# Substitutions in a minibinder against the cellobiose-specific PTS IIB component

The surface covered by the binder lay across several helices and adjoining loops of the PTS system cellobiose-specific IIB component from the Terrabacteria group. The binder was a helical miniprotein of 64 residues. All structures and outcomes reported here came from computed predictions rather than measurements.

Target sequence, possibly one domain of the protein: MKKIMLVCNAGMSTNMLAKKMRDASNGEFEVIAQGEAEYLDYLEGVDLILVGPQIRYLIPDIQKQVDIPVEGINPMKYGVLDGKGVLEDAKKIIGG

Starting binder sequence: GPEEAARVWQAYEKRFEDIREEYGDEAERRQRRIFRRLFDKYRPSGDYDALFIEFAEAHDEVFA

Folding the sequences together gives this model.
């Protein structure tokens, strides 16, 4: 089962997006959400990091810390909490 | 452009339906007013990424 971590500075919208992604996956993907201060503690088993648009400037720094893909979340999909759309973007990167 | 503006509005219609289902009619109307204000703010520049981010932040402030 692929595991995706959302890294963002906003709490509730990021958690809601993660839930919508999990729902769209029909249980086939694990999706967790973490803040930029905490994400390093939750990397076990993570296959992809998706970074919230407010902190997309951190992507190069995050990529230096990990061997997995690090990509930005599409801002429109983030704004509308399009969990299915974000999940489809993730699948293009890591399969499934 | 006019096509991008239409896509933005269409994408948010689904979000407003979700807000009504989760938080009720009054919440939906409030979020539509906020979205319209932000749309008017950013439409002249076309910086819809800023609109999307600011709307999500306003949502977090209201419902957090």
């Amino acid at each position: 089962m692929k595991k995706i971590m959302l890294v963002c500075n906003a709490g509730m919208s990021t958690n809601m997006l993660a839930k919508k992604m999990r729902d769209a996956s029909n249980g086939e993907f694990e999706v967790i959400a973490q803040g930029e201060a905490e994400y390093l503690d939750y990397l076990e088993g993570v296959d992809l990091i998706l970074v919230g648009p407010q902190i997309r400037y951190l992507i190069p720094d995050i990529q230096k810390q990990v061997d997995i893909p690090v990509e930005g979340i599409n801002p429109m999909k983030y704004g509308v909490l399009d969990g299915k759309g974000v999940l489809e973007d993730a699948k293009k990167i890591i399969g499934g | 452009g006019p096509e991008e503006a239409a896509r933005v509005w269409q994408a948010y219609e689904k979000r407003f339906e979700d807000i009504r289902e989760e938080y009720g009619d009054e919440a939906e109307r409030r979020q539509r007013r906020i979205f319209r204000r932000l749309f008017d703010k950013y439409r002249p520049s076309g910086d819809y990424d800023a609109l999307f981010i600011e709307f999500a932040e306003a949502h977090d402030e209201v419902f957090a």

Each mutant was built on and compared with the best design so far, called the reference, and all substitutions were in the binder. The first reference was the starting design, which could not be placed reliably on the target.

## 1. p.Tyr23Leu + p.Ile53Asn + p.Glu57Thr

Binder Tyr23 in helix 1 and Ile53 and Glu57 in helix 3 had no assignable contacts. Taken as a whole, this mutant was predicted to bind less tightly than the reference and was dropped. It also lacked a reliable pose, so contacts could not explain the loss.

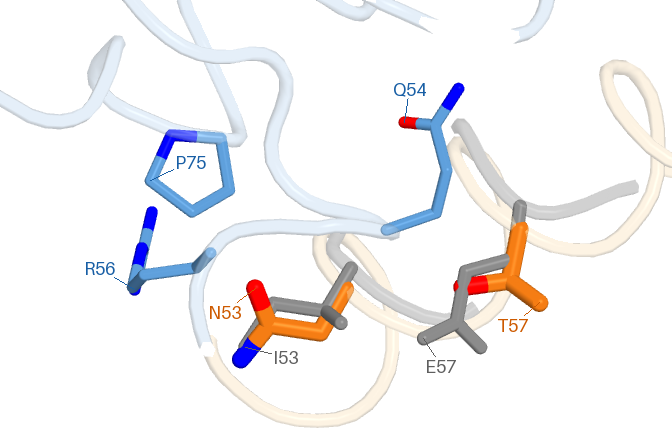
Binder p.Ile53Asn + p.Glu57Thr, with old side chains in gray, new ones in orange, and target Gln54, Arg56 and Pro75 in blue. Each close-up shows one of several predicted models, with close polar atoms joined by dashes; the text follows the consensus of the predictions, so the two can differ.

## 2. p.Tyr12Asp + p.Arg15Trp + p.Phe52Leu

Binder Tyr12 and Arg15 lay in helix 1 and Phe52 in helix 3, their partners unknown. The combination was flagged for a predicted affinity loss and set aside. Its placement remained uncertain, and the changes in charge could not be separated from those in shape.

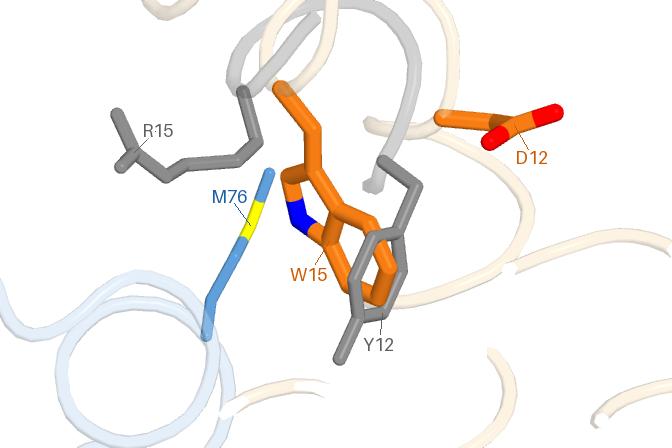
Binder p.Tyr12Asp + p.Arg15Trp with target Met76.

## 3. p.Asp49Trp + p.Phe55His + p.Phe63Asp

This mutant replaced binder Asp49 and Phe55 in helix 3 and Phe63 in the C-terminal loop, none with defined contacts. The computed verdict was an impaired binder, and the reference stood. No dependable pose emerged to suggest a cause.

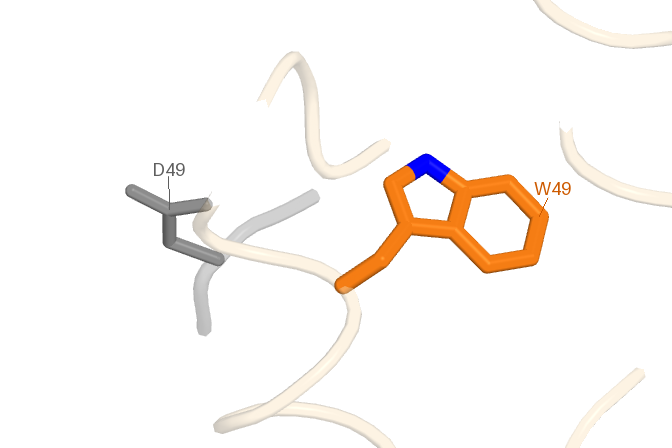
Binder p.Asp49Trp, with no target residue close enough to draw.

## 4. p.Ile19Val

Binder Ile19 in helix 1, also without defined contacts, was shortened by one carbon. Predicted binding went up, and the mutant became the reference. The binder now adopted a credible pose, with Val19 against target Met16. The smaller branched hydrophobic side chain may have let helix 1 settle against the methionine, although the earlier pose was too uncertain to confirm this.

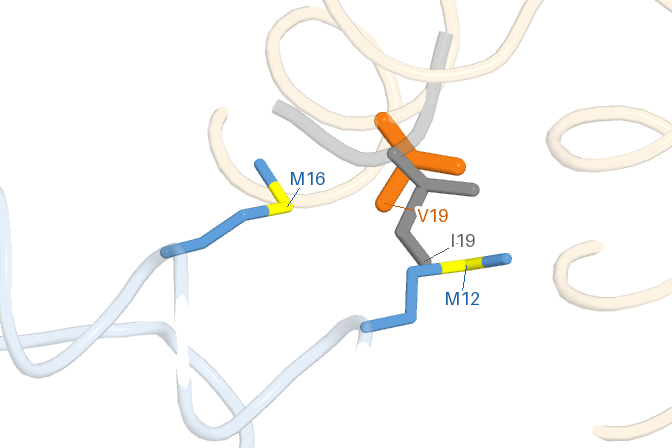
Binder p.Ile19Val with target Met12 and Met16.

## 5. p.Glu61Ala

Binder Glu61, in the terminal loop, formed a backbone-to-backbone hydrogen bond with target Gly11 and lay against target Met12. With alanine there, affinity was expected to hold steady, and the reference was kept. Ala61 made no persistent contact, while binder Phe63 gained target Met12 and lost target Gly11, Gln34 and Gly35. This end of the loop could apparently rearrange at little cost.

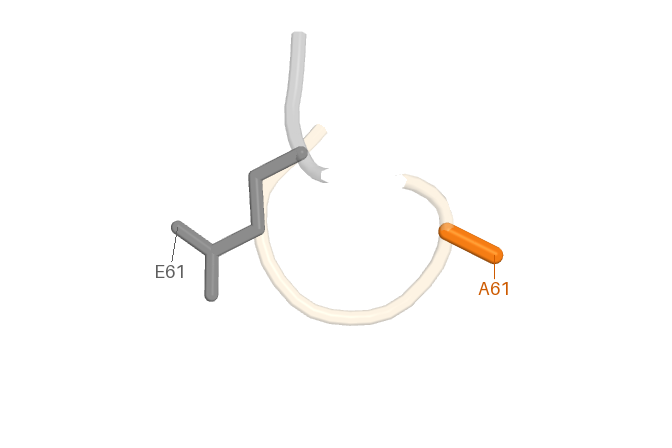
Binder p.Glu61Ala, with no target residue within drawing range.

## 6. p.Phe52Trp

Binder Phe52 in helix 3 rested on target Pro75 and Met76. According to the model, tryptophan likely diminished binding, and it was not retained. Trp52 kept both partners and added target Gly79 and Val80, but the binder's pose changed. The larger ring may have reached these residues at the expense of the fit elsewhere.

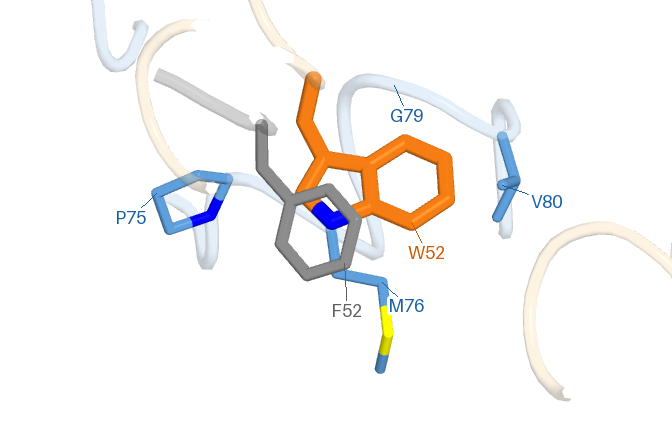
Binder p.Phe52Trp with target Pro75, Met76, Gly79 and Val80.

## 7. p.Asp60Leu

Binder Asp60, in the loop after helix 3, sat against target Ala10. Taken alone, this substitution was predicted to make binding far weaker and was discarded. The mutant could no longer be placed with confidence. Leucine is bulkier than aspartate and cannot accept hydrogen bonds through its side chain, and either difference could have mattered beside this target loop.

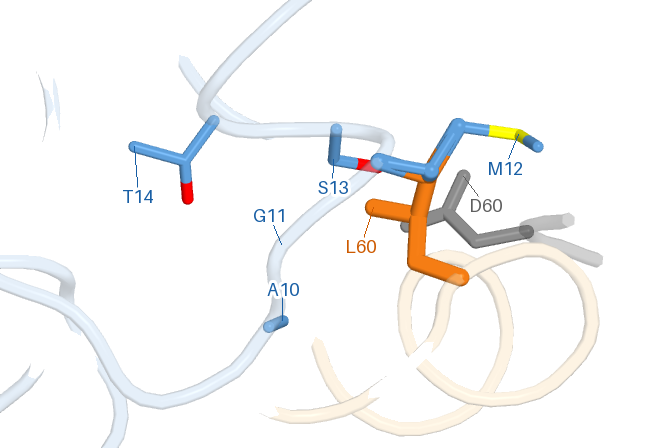
Binder p.Asp60Leu with target Ala10 through Thr14.

## 8. p.Asp18Ala + p.Phe52Met + p.Glu57Arg

Binder Asp18 in helix 1 formed a salt bridge with target Lys20. In helix 3, Phe52 contacted target Pro75 and Met76, and Glu57 contacted target Gln54. The prediction flagged a possible affinity loss, so the reference stayed.

Ala18 only grazed target Met16 and Lys20, Met52 kept the phenylalanine's partners, and Arg57 had no stable contact. Binder Ile53, Ala56 and Phe63 also lost target Pro75, Pro53 and Gly11, respectively. The missing salt bridge and looser helix 3 packing were both plausible causes.

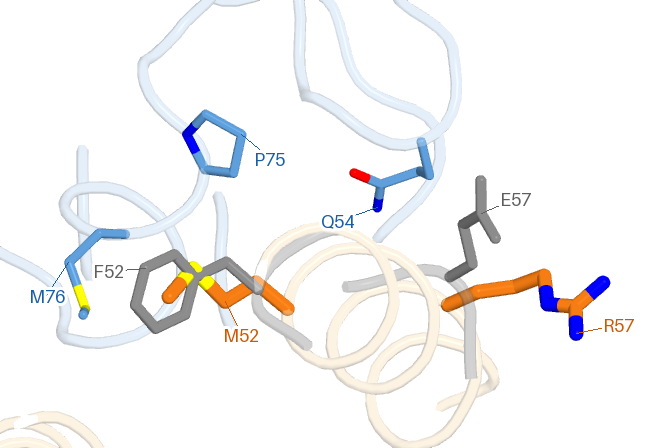
Binder p.Phe52Met + p.Glu57Arg with target Gln54, Pro75 and Met76.

## 9. p.Tyr12Phe + p.Tyr23Glu + p.Asp40Arg

In binder helix 1, Tyr12 covered target Gly79 and Val80, and Tyr23 covered target Met12 and Met16. Asp40 in helix 2 had no lasting contact. The modelled verdict was impaired binding, and the set was dropped. Phe12 preserved its contacts and Arg40 made none, whereas Glu23 retained only target Met12. Replacing a ring with a charge beside two methionines was the likeliest cost, though it was not isolated.

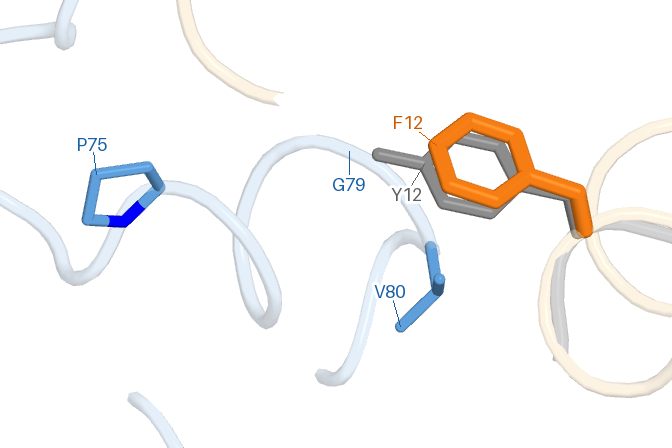
Binder p.Tyr12Phe with target Pro75, Gly79 and Val80.

## 10. p.Glu61Phe + p.Val62Tyr + p.Phe63Gln

In the binder's terminal loop, Glu61 engaged target Gly11 and Met12, and Val62 brushed target Asn9 and Gly11. Phe63 nestled among target Cys8 to Gly11, Thr14 and Ala33 to Gly35. Predicted binding stayed about level, leaving the reference in place. None of the new residues held a steady contact, which suggested that the extensive packing of Phe63 had contributed little net benefit.

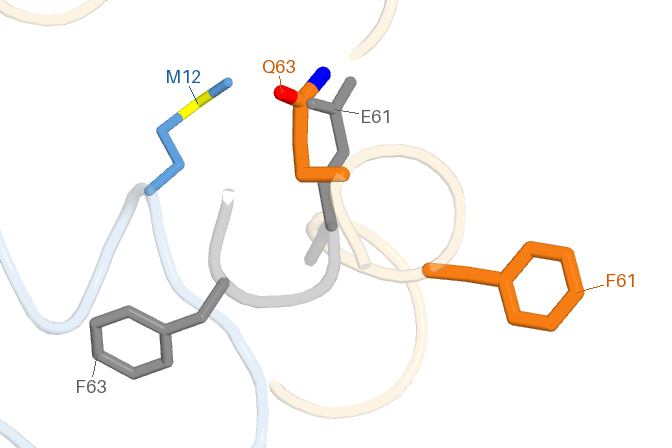
Binder p.Glu61Phe + p.Phe63Gln with target Met12.

## 11. p.Glu22Asp + p.Tyr23Glu + p.His59Thr

In binder helix 1, Glu22 lightly touched target Met16 and Lys19, and Tyr23 lay on target Met12 and Met16. His59 in helix 3 hydrogen-bonded to target Ser13. With all three substitutions, affinity was expected to fall sharply, and the mutant was rejected. No reliable pose remained. Glu23 was again a suspect, but the other two substitutions could have deepened the loss.

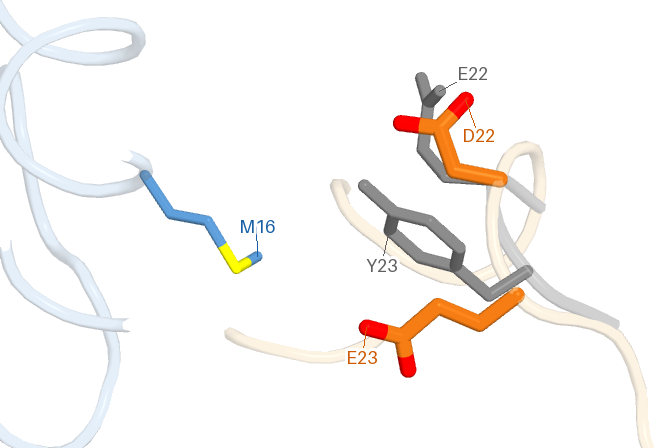
Binder p.Glu22Asp + p.Tyr23Glu with target Met16.

## 12. p.Asp18Thr + p.Ala56Ser + p.Glu57Val

Binder Asp18 in helix 1 paired with target Lys20. In helix 3, Ala56 fitted against target Pro53, Gln54 and Tyr78, and Glu57 against target Gln54. The model indicated that the set likely diminished binding, and it was not kept.

Thr18 contacted target Met16, Lys20 and Leu81 but could not form the salt bridge. Ser56 kept only target Tyr78, while Val57 still met target Gln54. The lost charge pair or a hydroxyl in the snug alanine site may have been responsible.

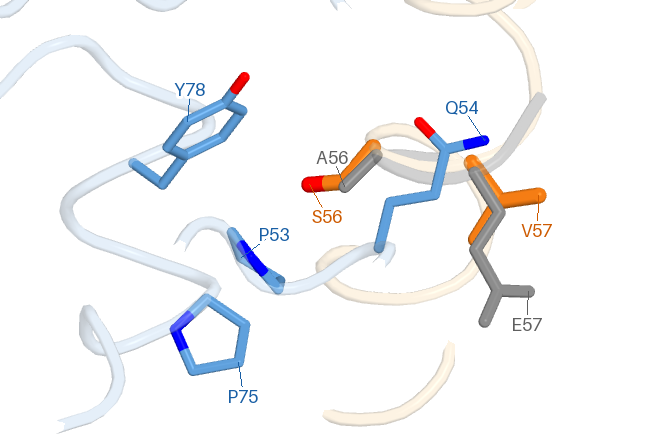
Binder p.Ala56Ser + p.Glu57Val with target Pro53, Gln54, Pro75 and Tyr78.

## 13. p.Tyr23Val

Binder Tyr23 in helix 1 spanned target Met12 and Met16. On its own, valine was predicted to give weaker binding, and tyrosine stayed. Val23 made no stable contact, probably because it was too short to reach the methionines. Binder Ala56 also lost target Pro53, and new contacts from binder Asp60 to target Ser13, including a hydrogen bond to its backbone, evidently did not compensate.

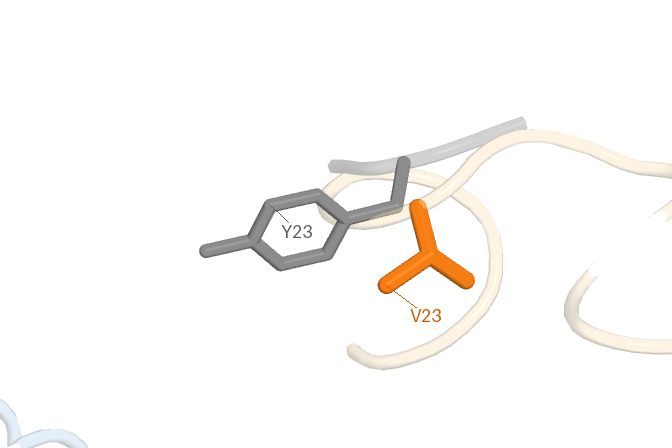
Binder p.Tyr23Val, with no target residue near enough to show.

## 14. p.Tyr23Phe

This substitution removed only the hydroxyl from binder Tyr23, which lay on target Met12 and Met16. It was flagged for a predicted loss of affinity and was not adopted. Phe23 kept both methionines, so its own contacts did not explain the result. Elsewhere, binder Ala56 lost target Pro53, and binder Phe63 exchanged target Gly11 and Gln34 for Met12. The hydroxyl may have influenced how the binder was seated.

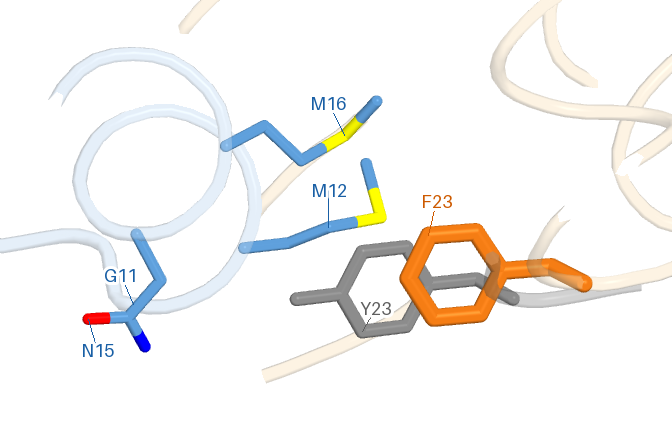
Binder p.Tyr23Phe with target Gly11, Met12, Asn15 and Met16.

## 15. p.Tyr23Trp

Binder Tyr23, over target Met12 and Met16, was exchanged for a larger aromatic residue. The computed verdict was a severely impaired binder, and the reference stood. The pose became unreliable, possibly because the indole ring did not fit the space that tyrosine had occupied.

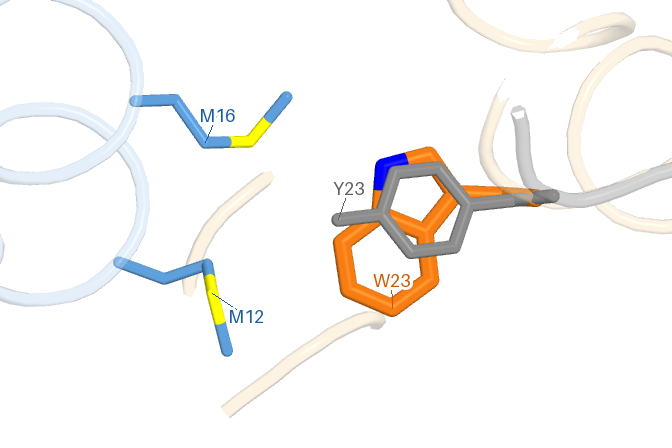
Binder p.Tyr23Trp with target Met12 and Met16.

## 16. p.Ala11Gly + p.Tyr12Phe + p.Ile53Leu

In binder helix 1, Ala11 contacted target Val80, and Tyr12 contacted target Gly79 and Val80. Ile53 in helix 3 lay against target Arg56 and Pro75. Predicted binding rose, and all three substitutions joined Val19 in the reference.

Binder Gly11 only skimmed target Val80, Phe12 kept both partners, and Leu53 retained only target Pro75. These sparser contacts did not account for the gain. Trimming helix 1 may have eased its fit, but no substitution could be credited individually.

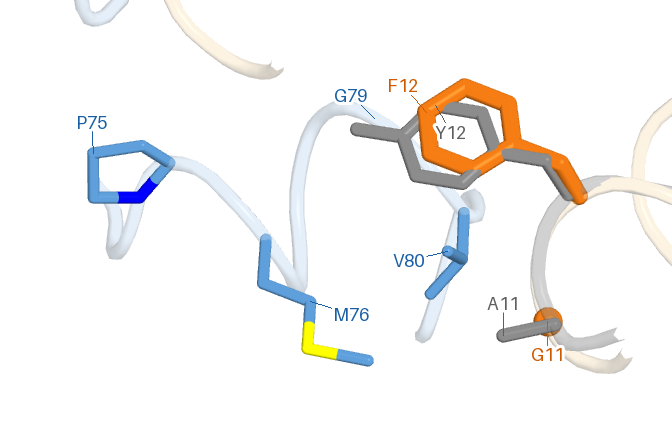
Binder p.Ala11Gly + p.Tyr12Phe with target Pro75, Met76, Gly79 and Val80.

## 17. p.Glu22Arg + p.Gln31Met + p.Asp60Asn

All three binder residues made only glancing contacts: Glu22 in helix 1 with target Met16 and Lys19, Gln31 in helix 2 with target Met12, and loop residue Asp60 with target Gly11, Ser13, Gln54 and Tyr78. A binder carrying this set was expected to lose much of its affinity, and the set was discarded.

No trustworthy pose was obtained. Arg22 may have been repelled by target Lys19, and Asn60, like leucine earlier, removed a carboxylate, but the effects were not separated.

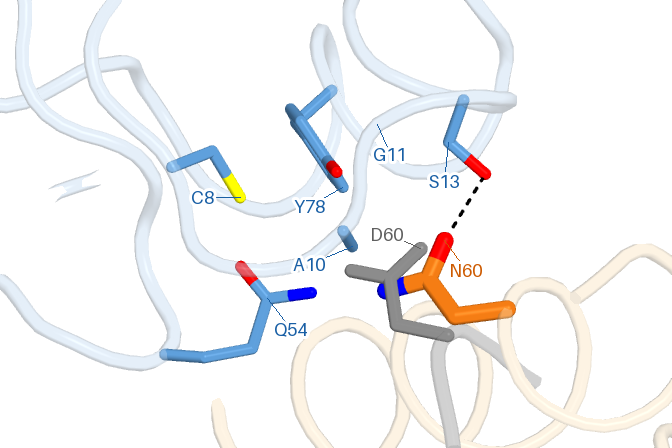
Binder p.Asp60Asn with target Ala10, Gly11, Ser13, Gln54 and Tyr78.

## 18. p.Gln31Asp + p.His59Thr + p.Ala64Pro

Binder Gln31 in helix 2 grazed target Met12, His59 in helix 3 hydrogen-bonded to target Ser13, and terminal Ala64 had no steady partner. According to the model, the combination likely enhanced binding, and it became the reference.

Asp31, Thr59 and Pro64 made only light contact with target Met12, Ser13 and Asn15, respectively, and binder Leu53 lost target Pro75. Binder Asp60, however, gained a hydrogen bond to the backbone of target Ala10. Together, the substitutions may have positioned this carboxylate better. The result also showed that Thr59, present in mutant 11, could be tolerated in this setting.

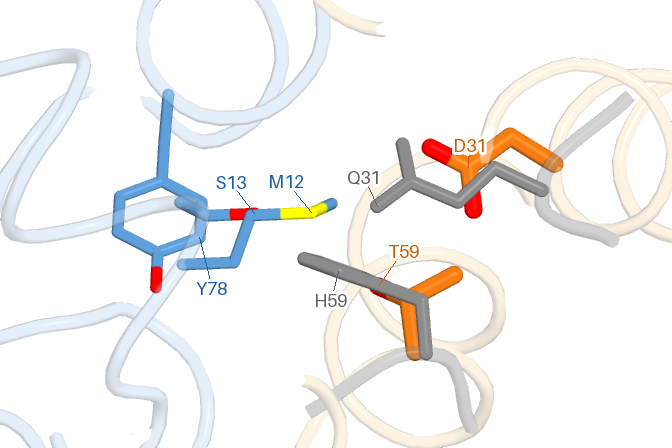
Binder p.Gln31Asp + p.His59Thr with target Met12, Ser13 and Tyr78.

## 19. p.Gly11Tyr

Binder Gly11 in helix 1 made marginal contact with target Val80. Taken alone, tyrosine was predicted to weaken binding greatly and was rejected. Tyr11 lay against target Met76, while binder Asp60 lost both its hydrogen bond and its packing with target Ala10. The bulky ring may have shifted the binder enough to disturb that distant contact.

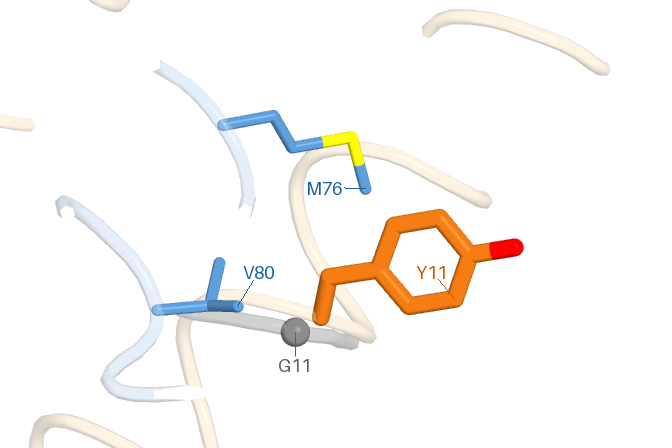
Binder p.Gly11Tyr with target Met76 and Val80.

## The final design and the target's preferences

Mutant 18 was the best design overall, with a confidently modelled interface and far better predicted binding than the start. It carried p.Ala11Gly + p.Tyr12Phe + p.Ile19Val + p.Gln31Asp + p.Ile53Leu + p.His59Thr + p.Ala64Pro.

Final binder sequence: GPEEAARVWQGFEKRFEDVREEYGDEAERRDRRIFRRLFDKYRPSGDYDALFLEFAEATDEVFP

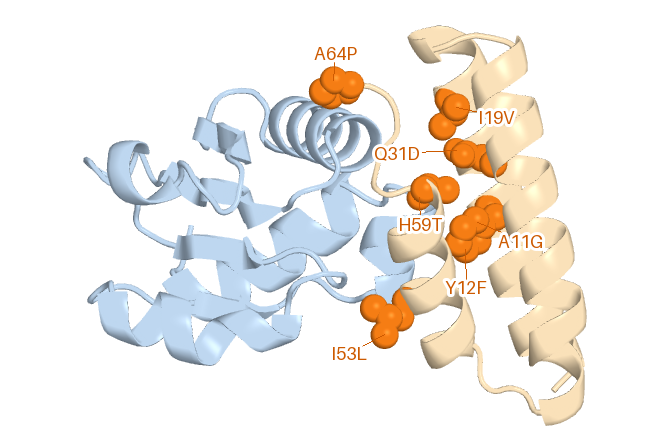
The whole final complex, with the target in pale blue, the binder in pale orange, and side chains that differ from the start as orange spheres.

Along binder helix 1, the predictions favored closely sized hydrophobic side chains. Val19 and Tyr23 covered target Met12 and Met16, and Phe12 covered target Gly79 and Val80, beside a small residue at binder position 11. Charged residues completed this face. Binder Asp18 and Glu22 formed salt bridges with target Lys20 and Lys19, respectively, and binder Arg15 hydrogen-bonded to target Ser13 and the backbone of target Gly79, although none of these three was tested alone.

Along helix 3, the predictions favored Phe52 on target Pro75 and Met76, an aliphatic Leu53 on target Pro53, and a compact Ala56 against target Gln54 and Tyr78. Just beyond it, they favored Asp60 as a hydrogen-bond acceptor for the backbone of target Ala10, whereas binder positions 61 to 63 tolerated change.

The predictions argued against adding bulk at binder positions 11 and 52, replacing Tyr23 even with another aromatic residue, and exchanging Asp60 for a hydrophobic one. On the weaker evidence of combined substitutions, they also argued against removing the acidic residues facing the target's lysines.